The antibody Fv in this example covered a mixed surface of helices, strand residues and loops on a TrmH family RNA methyltransferase from the Parcubacteria group. Charged side chains lay there among small nonpolar patches and exposed backbone. All structures and outcomes that follow were computed, and none was measured.

Target sequence: MKKENPKKDDGDLQSDKLGAFEFKSKTLSYDQNKPRNRADYLKWLTDEEVKKYLTEQKLNYGVLIMNLLYDNNAGNIVRSANAFGASEIILYGHKTFDRRASVGSEFYEYFRHIKFTEDIDAIFAEYEVVVAVENNSGAMPLADFKWNPTQKTLMIFGQESGGIPKEILNKCDHVVEISQFGSVRSLNVAVAAGIIMNDYCTKTRGNI

Starting heavy and light variable domains: VH: QVQLQQSGPDVVRPGVSVKISCKGSGYDFIQYLMHWVKQSHAKSLEWIGVIKPYNEEIKYNQKFKGKAAITVDKSSSTAYLELARLTSEDSAIYYCASSGPHRGFLYWGQGTSVTVSS VL: DIVLTQSPATLSVTPGDSVSLSCRASQTVSISLHWYQQKSHESPRLLIKYAKYLLSGIPSRFSGSGSGTDFTLSINSVETEDFGMYFCQQSKSEPLTFGAGTKLELK

Computed backbone of the complex, before any changes:
């Protein structure tokens, strides 16, 4: 394996994305023999420093994933939750998901697990607003929906087959759908999750 | 500031109908559920029903089916409760309340007194 | 319908006393039980959601506990502004139902 000659970056990789974030590492802490998939601006931080930094960037929403079937969608949703700053990830049903789809991002996230037989009401009680993402005739189009970042919000994503169980859906404060103008019946659930989380970021962080 | 402003008190004869209004402001009226609650003598509280303003989907307490009719006017951010064929048992204070059905009633109107007298 | 039974019906206390109000459900409501205060000539005010979660702006002397069928609202060191009616309400199943209330009054 050919090692690239380490160019002395005069701070490019430790730069502006970190802002005023304080960290103790003064040297490369990233172990090139045990690489994690992380963005270049984070490679000078320890695993704990990365988690601390990302925790400080998290937004006032969590995600709950219906993990009732073994498919790749849960891992892809975890990856999007990392990218879009979800404060926590809750797995309902099966505890595990395919980590190839999350590409190591799961290491930096806060997880909870709720078994199929456990009462979801305890989770809902911790949040001020619960929003289900589901295509149905009673759903509000995402374009018309207004996020309130001062309210601790939980987003619930169904599984590809079967969606969100009706009992759970009936307990949600809002049901939101992504308007579709093509021929498909629905978007892949992990794609829908990325669109919804990005919409939250765009609408609550101004005109981005 | 969230406000639910209800119409004023009504004194009516038995057998007629009344229509109570509740105007919501300071929040997105269409996004949130609107409930109606009756408070009769001895201060007991009874849930009448709920409407989802976005699609006007309604659920009633079975006790009030045929007595109460819940509607909304989305353009004016106003919910309505109509009470039919009034009797003395309908004399009460009627509240509108906003929030999700599983989270309790966070915002309440000031109440509308209905008195049925001969 | 889920019946909520509150006890006692009336509780007479002096300021500074600590009190507990009971709400018992006819079947499990899990934690989907909420507490309201209603002072004379006012609308109900939500104090506690989901058995134990205190709403913003409610004094910390109020607390809630319980799950399933037995629930308690506690007031540590009652103040004069606390007198009034207290209602529990379940949201586990429709129709939504309220208890008959407990009147907290000056001894």
């Amino acid at each position: 394996m050919k090692k690239e000659n380490p160019k002395k970056d005069d701070g490019d990789l430790q730069s502006d994305k970190l802002g005023a974030f304080e960290f103790k590492s003064k040297t490369l802490s990233y172990d090139q023999n045990k690489p994690r998939n992380r963005a270049d601006y984070l490679k000078w931080l320890t695993d704990e420093e990365v988690k601390k930094y990302l925790t400080e960037q998290k937004l006032n929403y969590g995600v709950l994933i219906m993990n009732l079937l073994y498919d790749n969608n849960a891992g892809n949703i975890v990856r999007s939750a990392n990218a879009f700053g979800a404060s926590e990830i809750i797995l309902y049903g099966h505890k595990t998901f395919d980590r190839r789809a999350s590409v190591g991002s799961e290491f930096y996230e806060y997880f909870r697990h709720i078994k199929f037989t456990e009462d979801i009401d305890a989770i809902f009680a911790e949040y001020e607003v619960v929003v289900a993402v589901e295509n149905n005739s009673g759903a509000m189009p995402l374009a018309d929906f207004k996020w309130n970042p001062t309210q601790k919000t939980l987003m619930i994503f169904g599984q590809e087959s079967g969606g969100i169980p009706k009992e759970i859906l009936n307990k949600c404060d809002h049901v939101v759908e992504i308007s579709q103008f093509g021929s498909v019946r629905s978007l892949n659930v992990a794609v829908a999750a990325g669109i919804i989380m990005n919409d939250y970021c765009t609408k609550t962080r101004g005109n981005i | 500031q969230v406000q639910l402003q209800q119409s004023g008190p009504d004194v009516v004869r038995p057998g007629v109908s009344v229509k109570i209004s509740c105007k919501g402001s300071g929040y997105d009226f269409i996004q949130y559920l609107m409930h109606w609650v009756k408070q009769s003598h001895a201060k007991s509280l009874e849930w009448i029903g709920v409407i989802k303003p976005y699609n006007e989907e309604i659920k009633y307490n079975q006790k009030f089916k045929g007595k109460a009719a819940i509607t909304v006017d989305k353009s004016s951010s106003t919910a309505y409760l109509e009470l039919a064929r009034l009797t003395s048992e309908d004399s009460a204070i009627y509240y509108c309340a906003s929030s999700g059905p599983h989270r309790g009633f966070l915002y309440w109107g000031q109440g509308t007194s209905v008195t049925v007298s001969s | 319908d889920i019946v909520l039974t509150q006890s006692p019906a009336t509780l007479s206390v002096t300021p500074g006393d600590s009190v507990s109000l009971s709400c018992r459900a006819s079947q499990t409501v899990s934690i989907s039980l909420h507490w309201y205060q209603q002072k004379s000539h006012e609308s109900p005010r939500l104090l506690i959601k989901y058995a134990k979660y205190l709403l913003s702006g409610i004094p910390s002397r109020f607390s809630g506990s319980g799950s399933g069928t037995d629930f308690t609202l506690s007031i540590n060191s009652v103040e004069t502004e606390d007198f009034g009616m207290y209602f529990c309400q379940q949201s586990k199943s429709e129709p939504l139902t309220f208890g008959a209330g407990t009147k907290l009054e000056l001894k």

Numbering runs sequentially along each chain rather than by an antibody convention. Antibody residues carry the label heavy or light, and unlabelled residues belong to the target.

At the start, the heavy chain's CDR-H1 and CDR-H2 loops lay against Met140, Lys146 and their neighbours, while CDR-H3 met Lys171 to Asp173 and the stretch around Glu128. The light chain covered the helix bearing Asp121 and Ala125. Each step made one or more replacements in the parent, meaning the best design so far, and was judged against it.

The first step was heavy H102R + light S32Y, and its predicted effect on binding was to improve it. In CDR-L1, light Ser32 had donated a hydrogen bond to Asp121. Tyrosine kept that bond and also laid its ring against the residue. In CDR-H3, heavy Arg102 still touched Lys171 but gave up the histidine's bond to its backbone and the contacts with Cys172 and Asp173, which heavy Pro101 now touched. Heavy Arg103 lost its bond to the Phe124 backbone, and light Lys92 no longer sat near the like-charged Lys171. The added packing and reduced repulsion may have helped, but neither replacement could be credited alone. Both were carried forward.

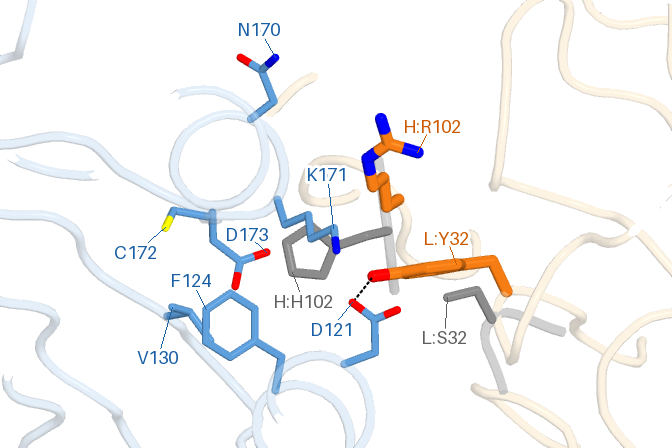
Heavy H102R + light S32Y near Asp121, Lys171 and Asp173, with old side chains in gray, new ones in orange and target residues in blue. Dashes in these pictures mark polar contacts in a single prediction; the text counts only contacts that most of the models share.

With heavy G100M, the predicted affinity was seemingly the same as the parent's. This CDR-H3 glycine had only grazed Asp173, whereas methionine rested against it, and heavy Arg102 gained a hydrogen bond to the Asn170 backbone. However, CDR-H1 lost the contact of heavy Ile30 with Met140 and those of heavy Gln31 and heavy Tyr32 with His174. Gains and losses apparently cancelled, and the parent was retained.

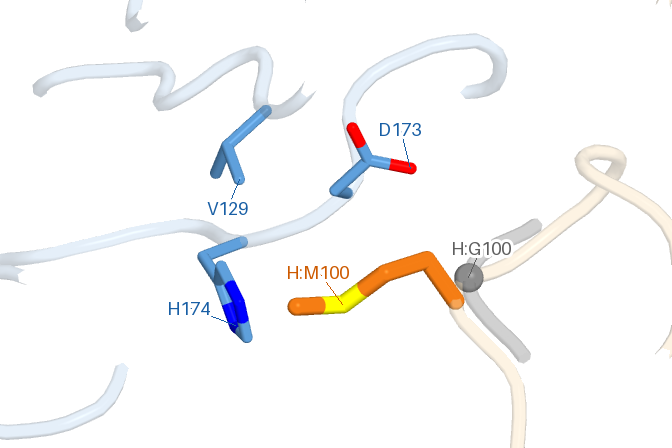
Heavy G100M beside Val129, Asp173 and His174.

The heavy Q31Y variant, modelled with the target, appeared a far weaker binder. From CDR-H1, the glutamine had touched Met140 and Phe145 and donated a hydrogen bond to the Lys146 backbone, while its own backbone bonded to His174. The tyrosine variant could not be placed reliably, so its contacts were unknown. A rigid ring probably fitted poorly where a slender amide had reached the target's main chain.

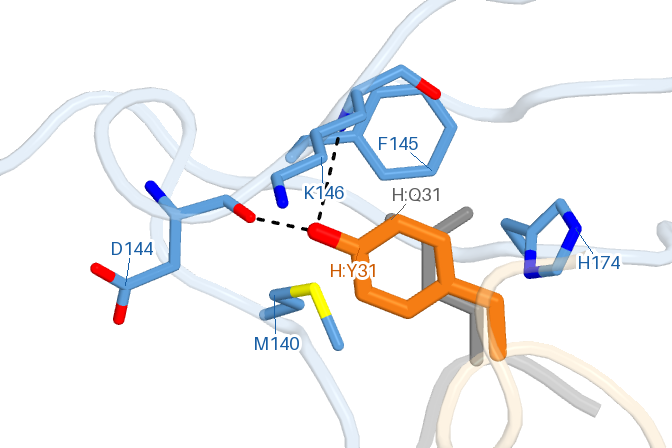
Heavy Q31Y with Met140, Phe145, Lys146 and His174.

Following heavy R103T, the antibody was predicted to bind much more weakly. Heavy Arg103 had formed a salt bridge with Asp173 and a hydrogen bond to the Tyr127 backbone, work well suited to a long side chain ending in a positively charged hydrogen-bond donor. Threonine, short and neutral, scarcely reached Asp173 and preserved neither interaction.

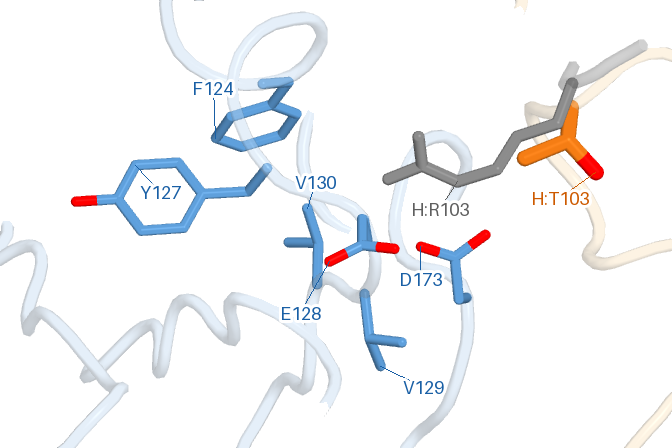
Heavy R103T with Tyr127, Glu128 and Asp173.

For heavy R103E, the computed verdict was strongly destabilizing for binding. No dependable arrangement of the complex emerged. Glutamate would have brought a negative charge toward Asp173, with no means of donating to a backbone carbonyl. Repulsion may have contributed, although the neutral threonine suggested that losing arginine's interactions was costly enough by itself.

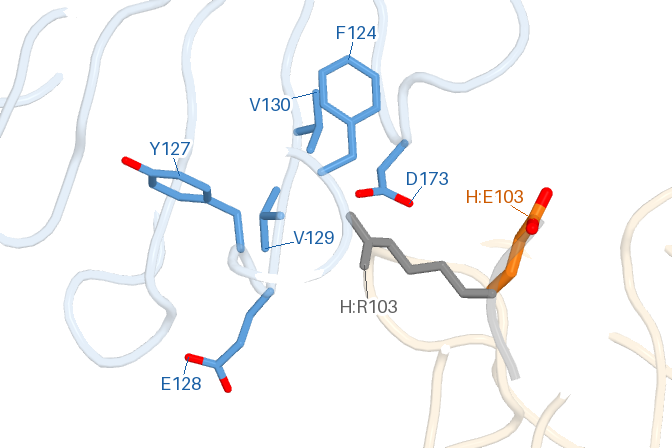
Heavy R103E with Tyr127, Glu128 and Asp173.

After heavy G100L, the modelled interface was plausibly more stable. Where glycine had offered almost nothing, leucine nestled against both Asp173 and the strand residue Val129, and heavy Arg103 gained contact with Glu128. The same CDR-H1 contacts were lost as with methionine, but methionine had not engaged Val129. This suggested that the branched shape of leucine, meeting a nonpolar partner, mattered more than bulk alone. The variant became the parent.

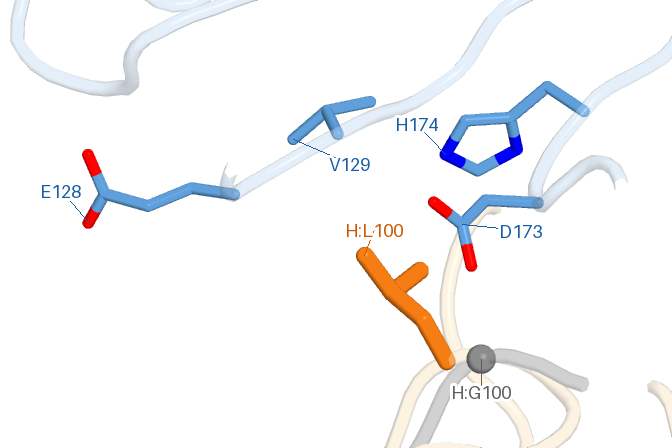
Heavy G100L beside Glu128, Val129 and Asp173.

What heavy L106R + light Y32S did to predicted binding was to reduce it sharply. The restored light Ser32 only brushed Asp121, without tyrosine's hydrogen bond or packing. Heavy position 106 in CDR-H3 had no consistent target contact as either residue, yet heavy Leu100 lost Val129, perhaps because the new charge disturbed the loop. A new bond from heavy Tyr54 to Asp144 and renewed contact between heavy Tyr32 and His174 evidently did not compensate. The blame could not be divided between the replacements, and both were discarded.

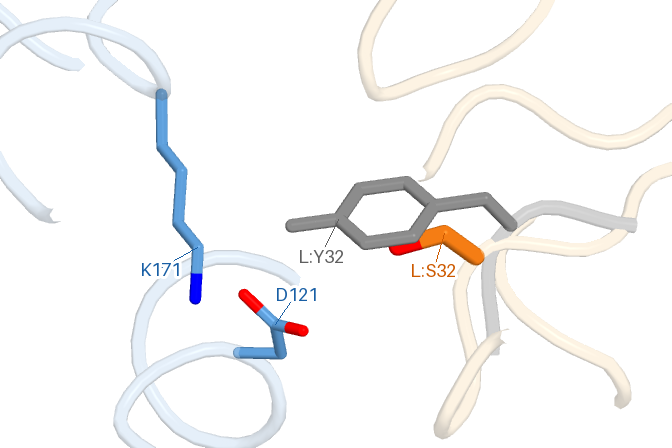
Light Y32S with Asp121 and Lys171.

The predicted affinity of the heavy Y54V variant was lower than the parent's. Both tyrosine and valine at this CDR-H2 position touched Met140, so the contacts alone did not explain the decline. One possibility was that a broad ring covered the methionine more fully than a small branched side chain could.

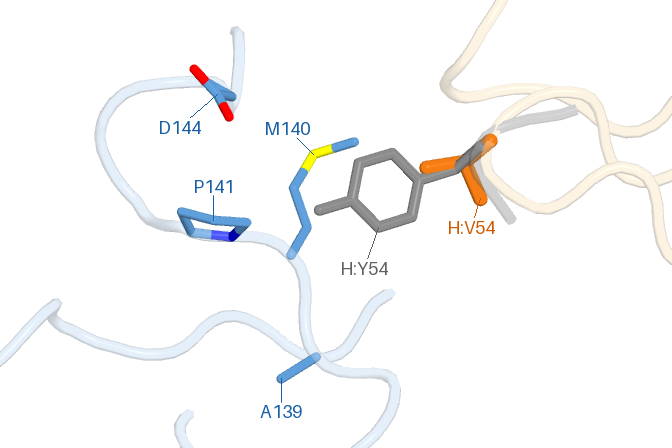
Heavy Y54V against Ala139, Met140 and Pro141.

In the model, the heavy D28R variant seemed no different as a binder. The CDR-H1 aspartate had formed a salt bridge with Lys146. Arginine gave this up but stayed against the lysine and donated a hydrogen bond to the Asp144 backbone, while heavy Ile30 regained Met140. The salt bridge was apparently replaceable, as exposed ion pairs often are. With no clear gain, the parent stood.

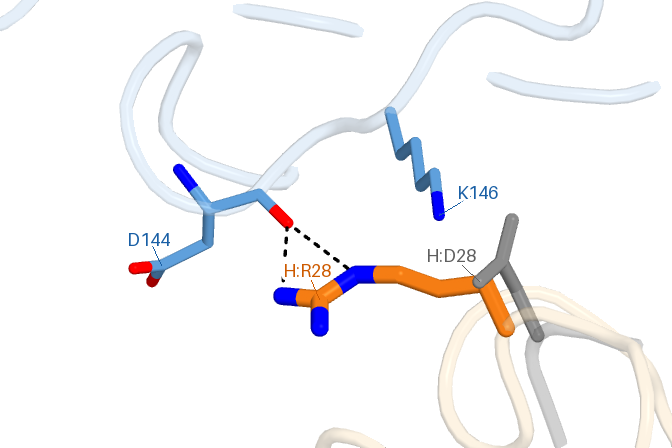
Heavy D28R with Asp144 and Lys146.

Following heavy D28S + heavy Y54F, the antibody was expected to bind about as strongly as before. Serine still touched Lys146 without a salt bridge, phenylalanine spread across Ala139, Met140 and Pro141, and heavy Ile30 again reached Met140. Offsetting effects could not be excluded, but the result fitted the idea that the ring at heavy position 54 mattered more than its hydroxyl. Neither replacement was kept.

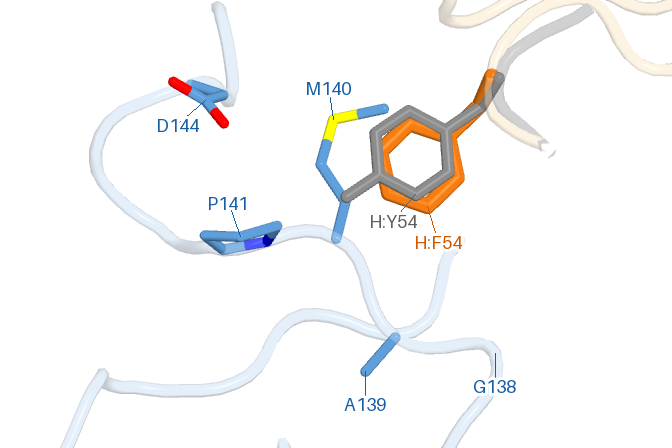
Heavy Y54F against Ala139, Met140 and Pro141.

Heavy P101N was computed to be stabilizing for binding. The CDR-H3 proline had simply leaned on Asp173. Asparagine used its side-chain amide to bond with the backbone of Asn170 and Cys172, and its own backbone bonded to Asp173. Proline has neither a polar side chain nor a backbone NH, so the gain probably came from satisfying polar groups that it could not. This variant became the parent.

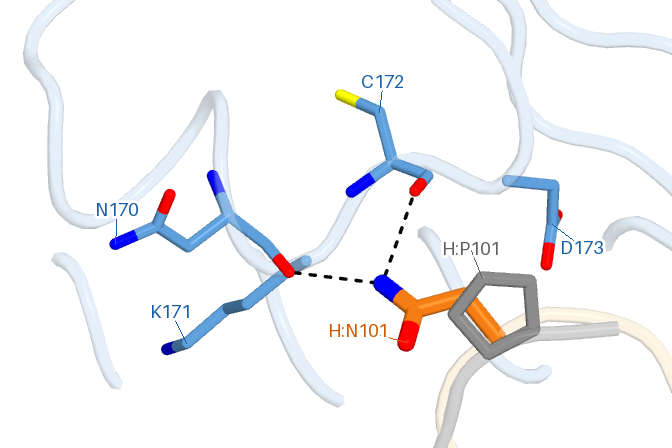
Heavy P101N with Asn170, Cys172 and Asp173.

After heavy R103W, the predicted interface was plausibly less stable. By then arginine was bonding to the backbone of both Tyr127 and Glu128 as well as pairing with Asp173. Tryptophan made only glancing contact with Asp173. Like threonine and glutamate, it lacked arginine's positive charge and flexible reach, and size was evidently no substitute.

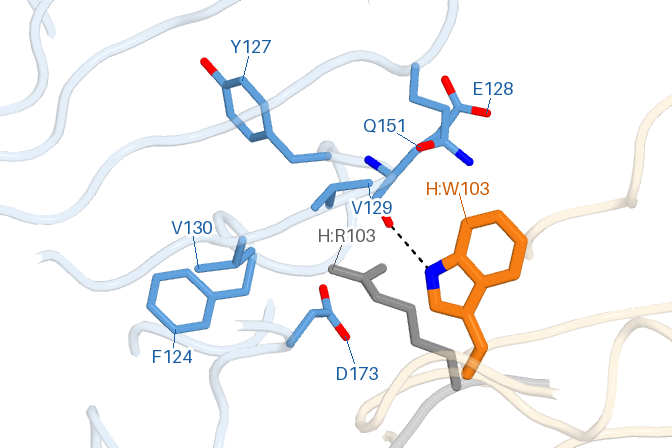
Heavy R103W with Tyr127, Glu128 and Asp173.

Light Y53F did essentially nothing to predicted binding. The CDR-L2 tyrosine had rested on Ala125 in the target helix, and phenylalanine touched it only lightly. Neither the hydroxyl nor the closer contact appeared to contribute much, and the parent was retained.

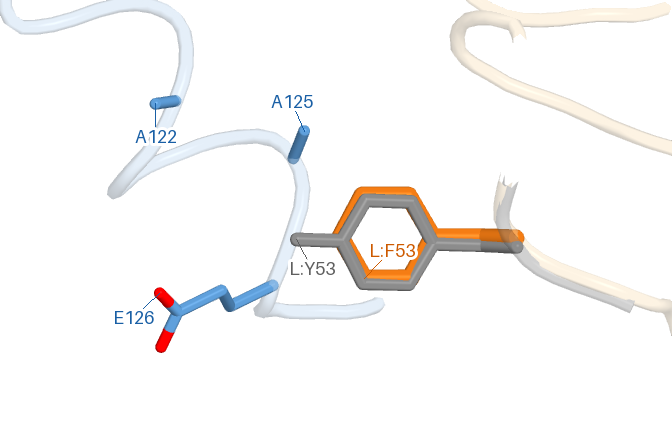
Light Y53F beside Ala122, Ala125 and Glu126.

With light I31L, the computed affinity was seemingly unchanged. In CDR-L1, isoleucine had lain against Asp121, and its isomer leucine touched Ala122 as well. The extra contact brought no evident benefit, so the replacement was not adopted.

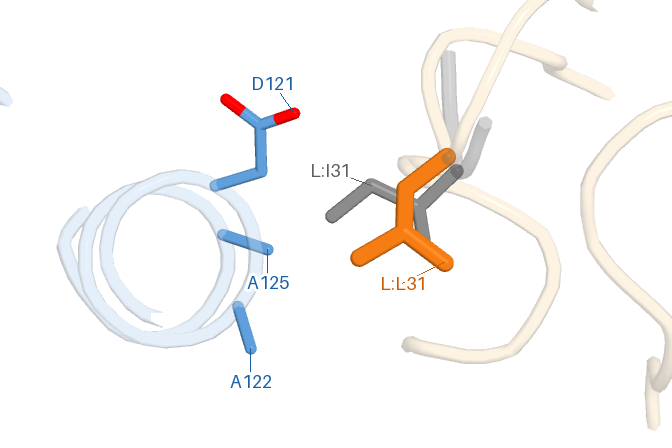
Light I31L beside Asp121, Ala122 and Ala125.

The best design overall therefore carried heavy G100L + heavy P101N + heavy H102R + light S32Y. Its interface was modelled with confidence, and it was predicted to bind far better than the starting antibody.

Final sequences: VH: QVQLQQSGPDVVRPGVSVKISCKGSGYDFIQYLMHWVKQSHAKSLEWIGVIKPYNEEIKYNQKFKGKAAITVDKSSSTAYLELARLTSEDSAIYYCASSLNRRGFLYWGQGTSVTVSS VL: DIVLTQSPATLSVTPGDSVSLSCRASQTVSIYLHWYQQKSHESPRLLIKYAKYLLSGIPSRFSGSGSGTDFTLSINSVETEDFGMYFCQQSKSEPLTFGAGTKLELK

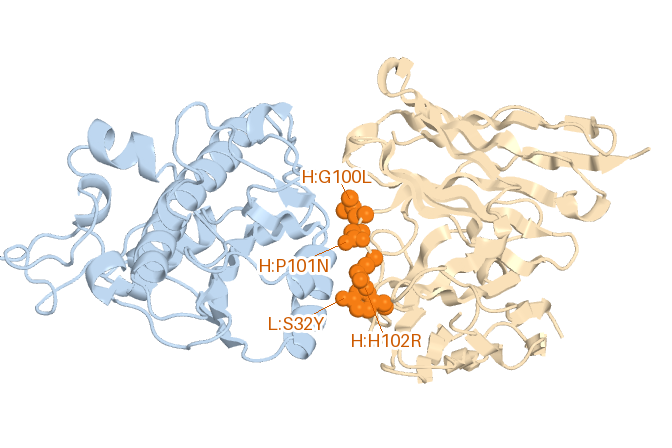
The whole final complex, with the target in pale blue, the antibody in pale orange and side chains that differ from the start as orange spheres.

The predictions favored a binder whose CDR-H3 gathered around Asp173. This meant arginine at heavy 103 to pair with that charge and bond to the Tyr127 and Glu128 backbone, leucine at heavy 100 to reach Val129, and a small amide at heavy 101 for the backbone of Asn170 and Cys172. On the flanks, they favored glutamine at heavy 31 for the Lys146 backbone and an aromatic ring at heavy 54 over Met140. Tyrosine at light 32 against Asp121 and arginine at heavy 102 against Lys171 belonged to the favored design, though neither was tested alone. Heavy 28 tolerated different charges, and light 31 and light 53 tolerated conservative replacements. The predictions disfavored short, acidic or aromatic substitutes for heavy Arg103, tyrosine at heavy 31, valine at heavy 54, and arginine at heavy 106 combined with serine at light 32.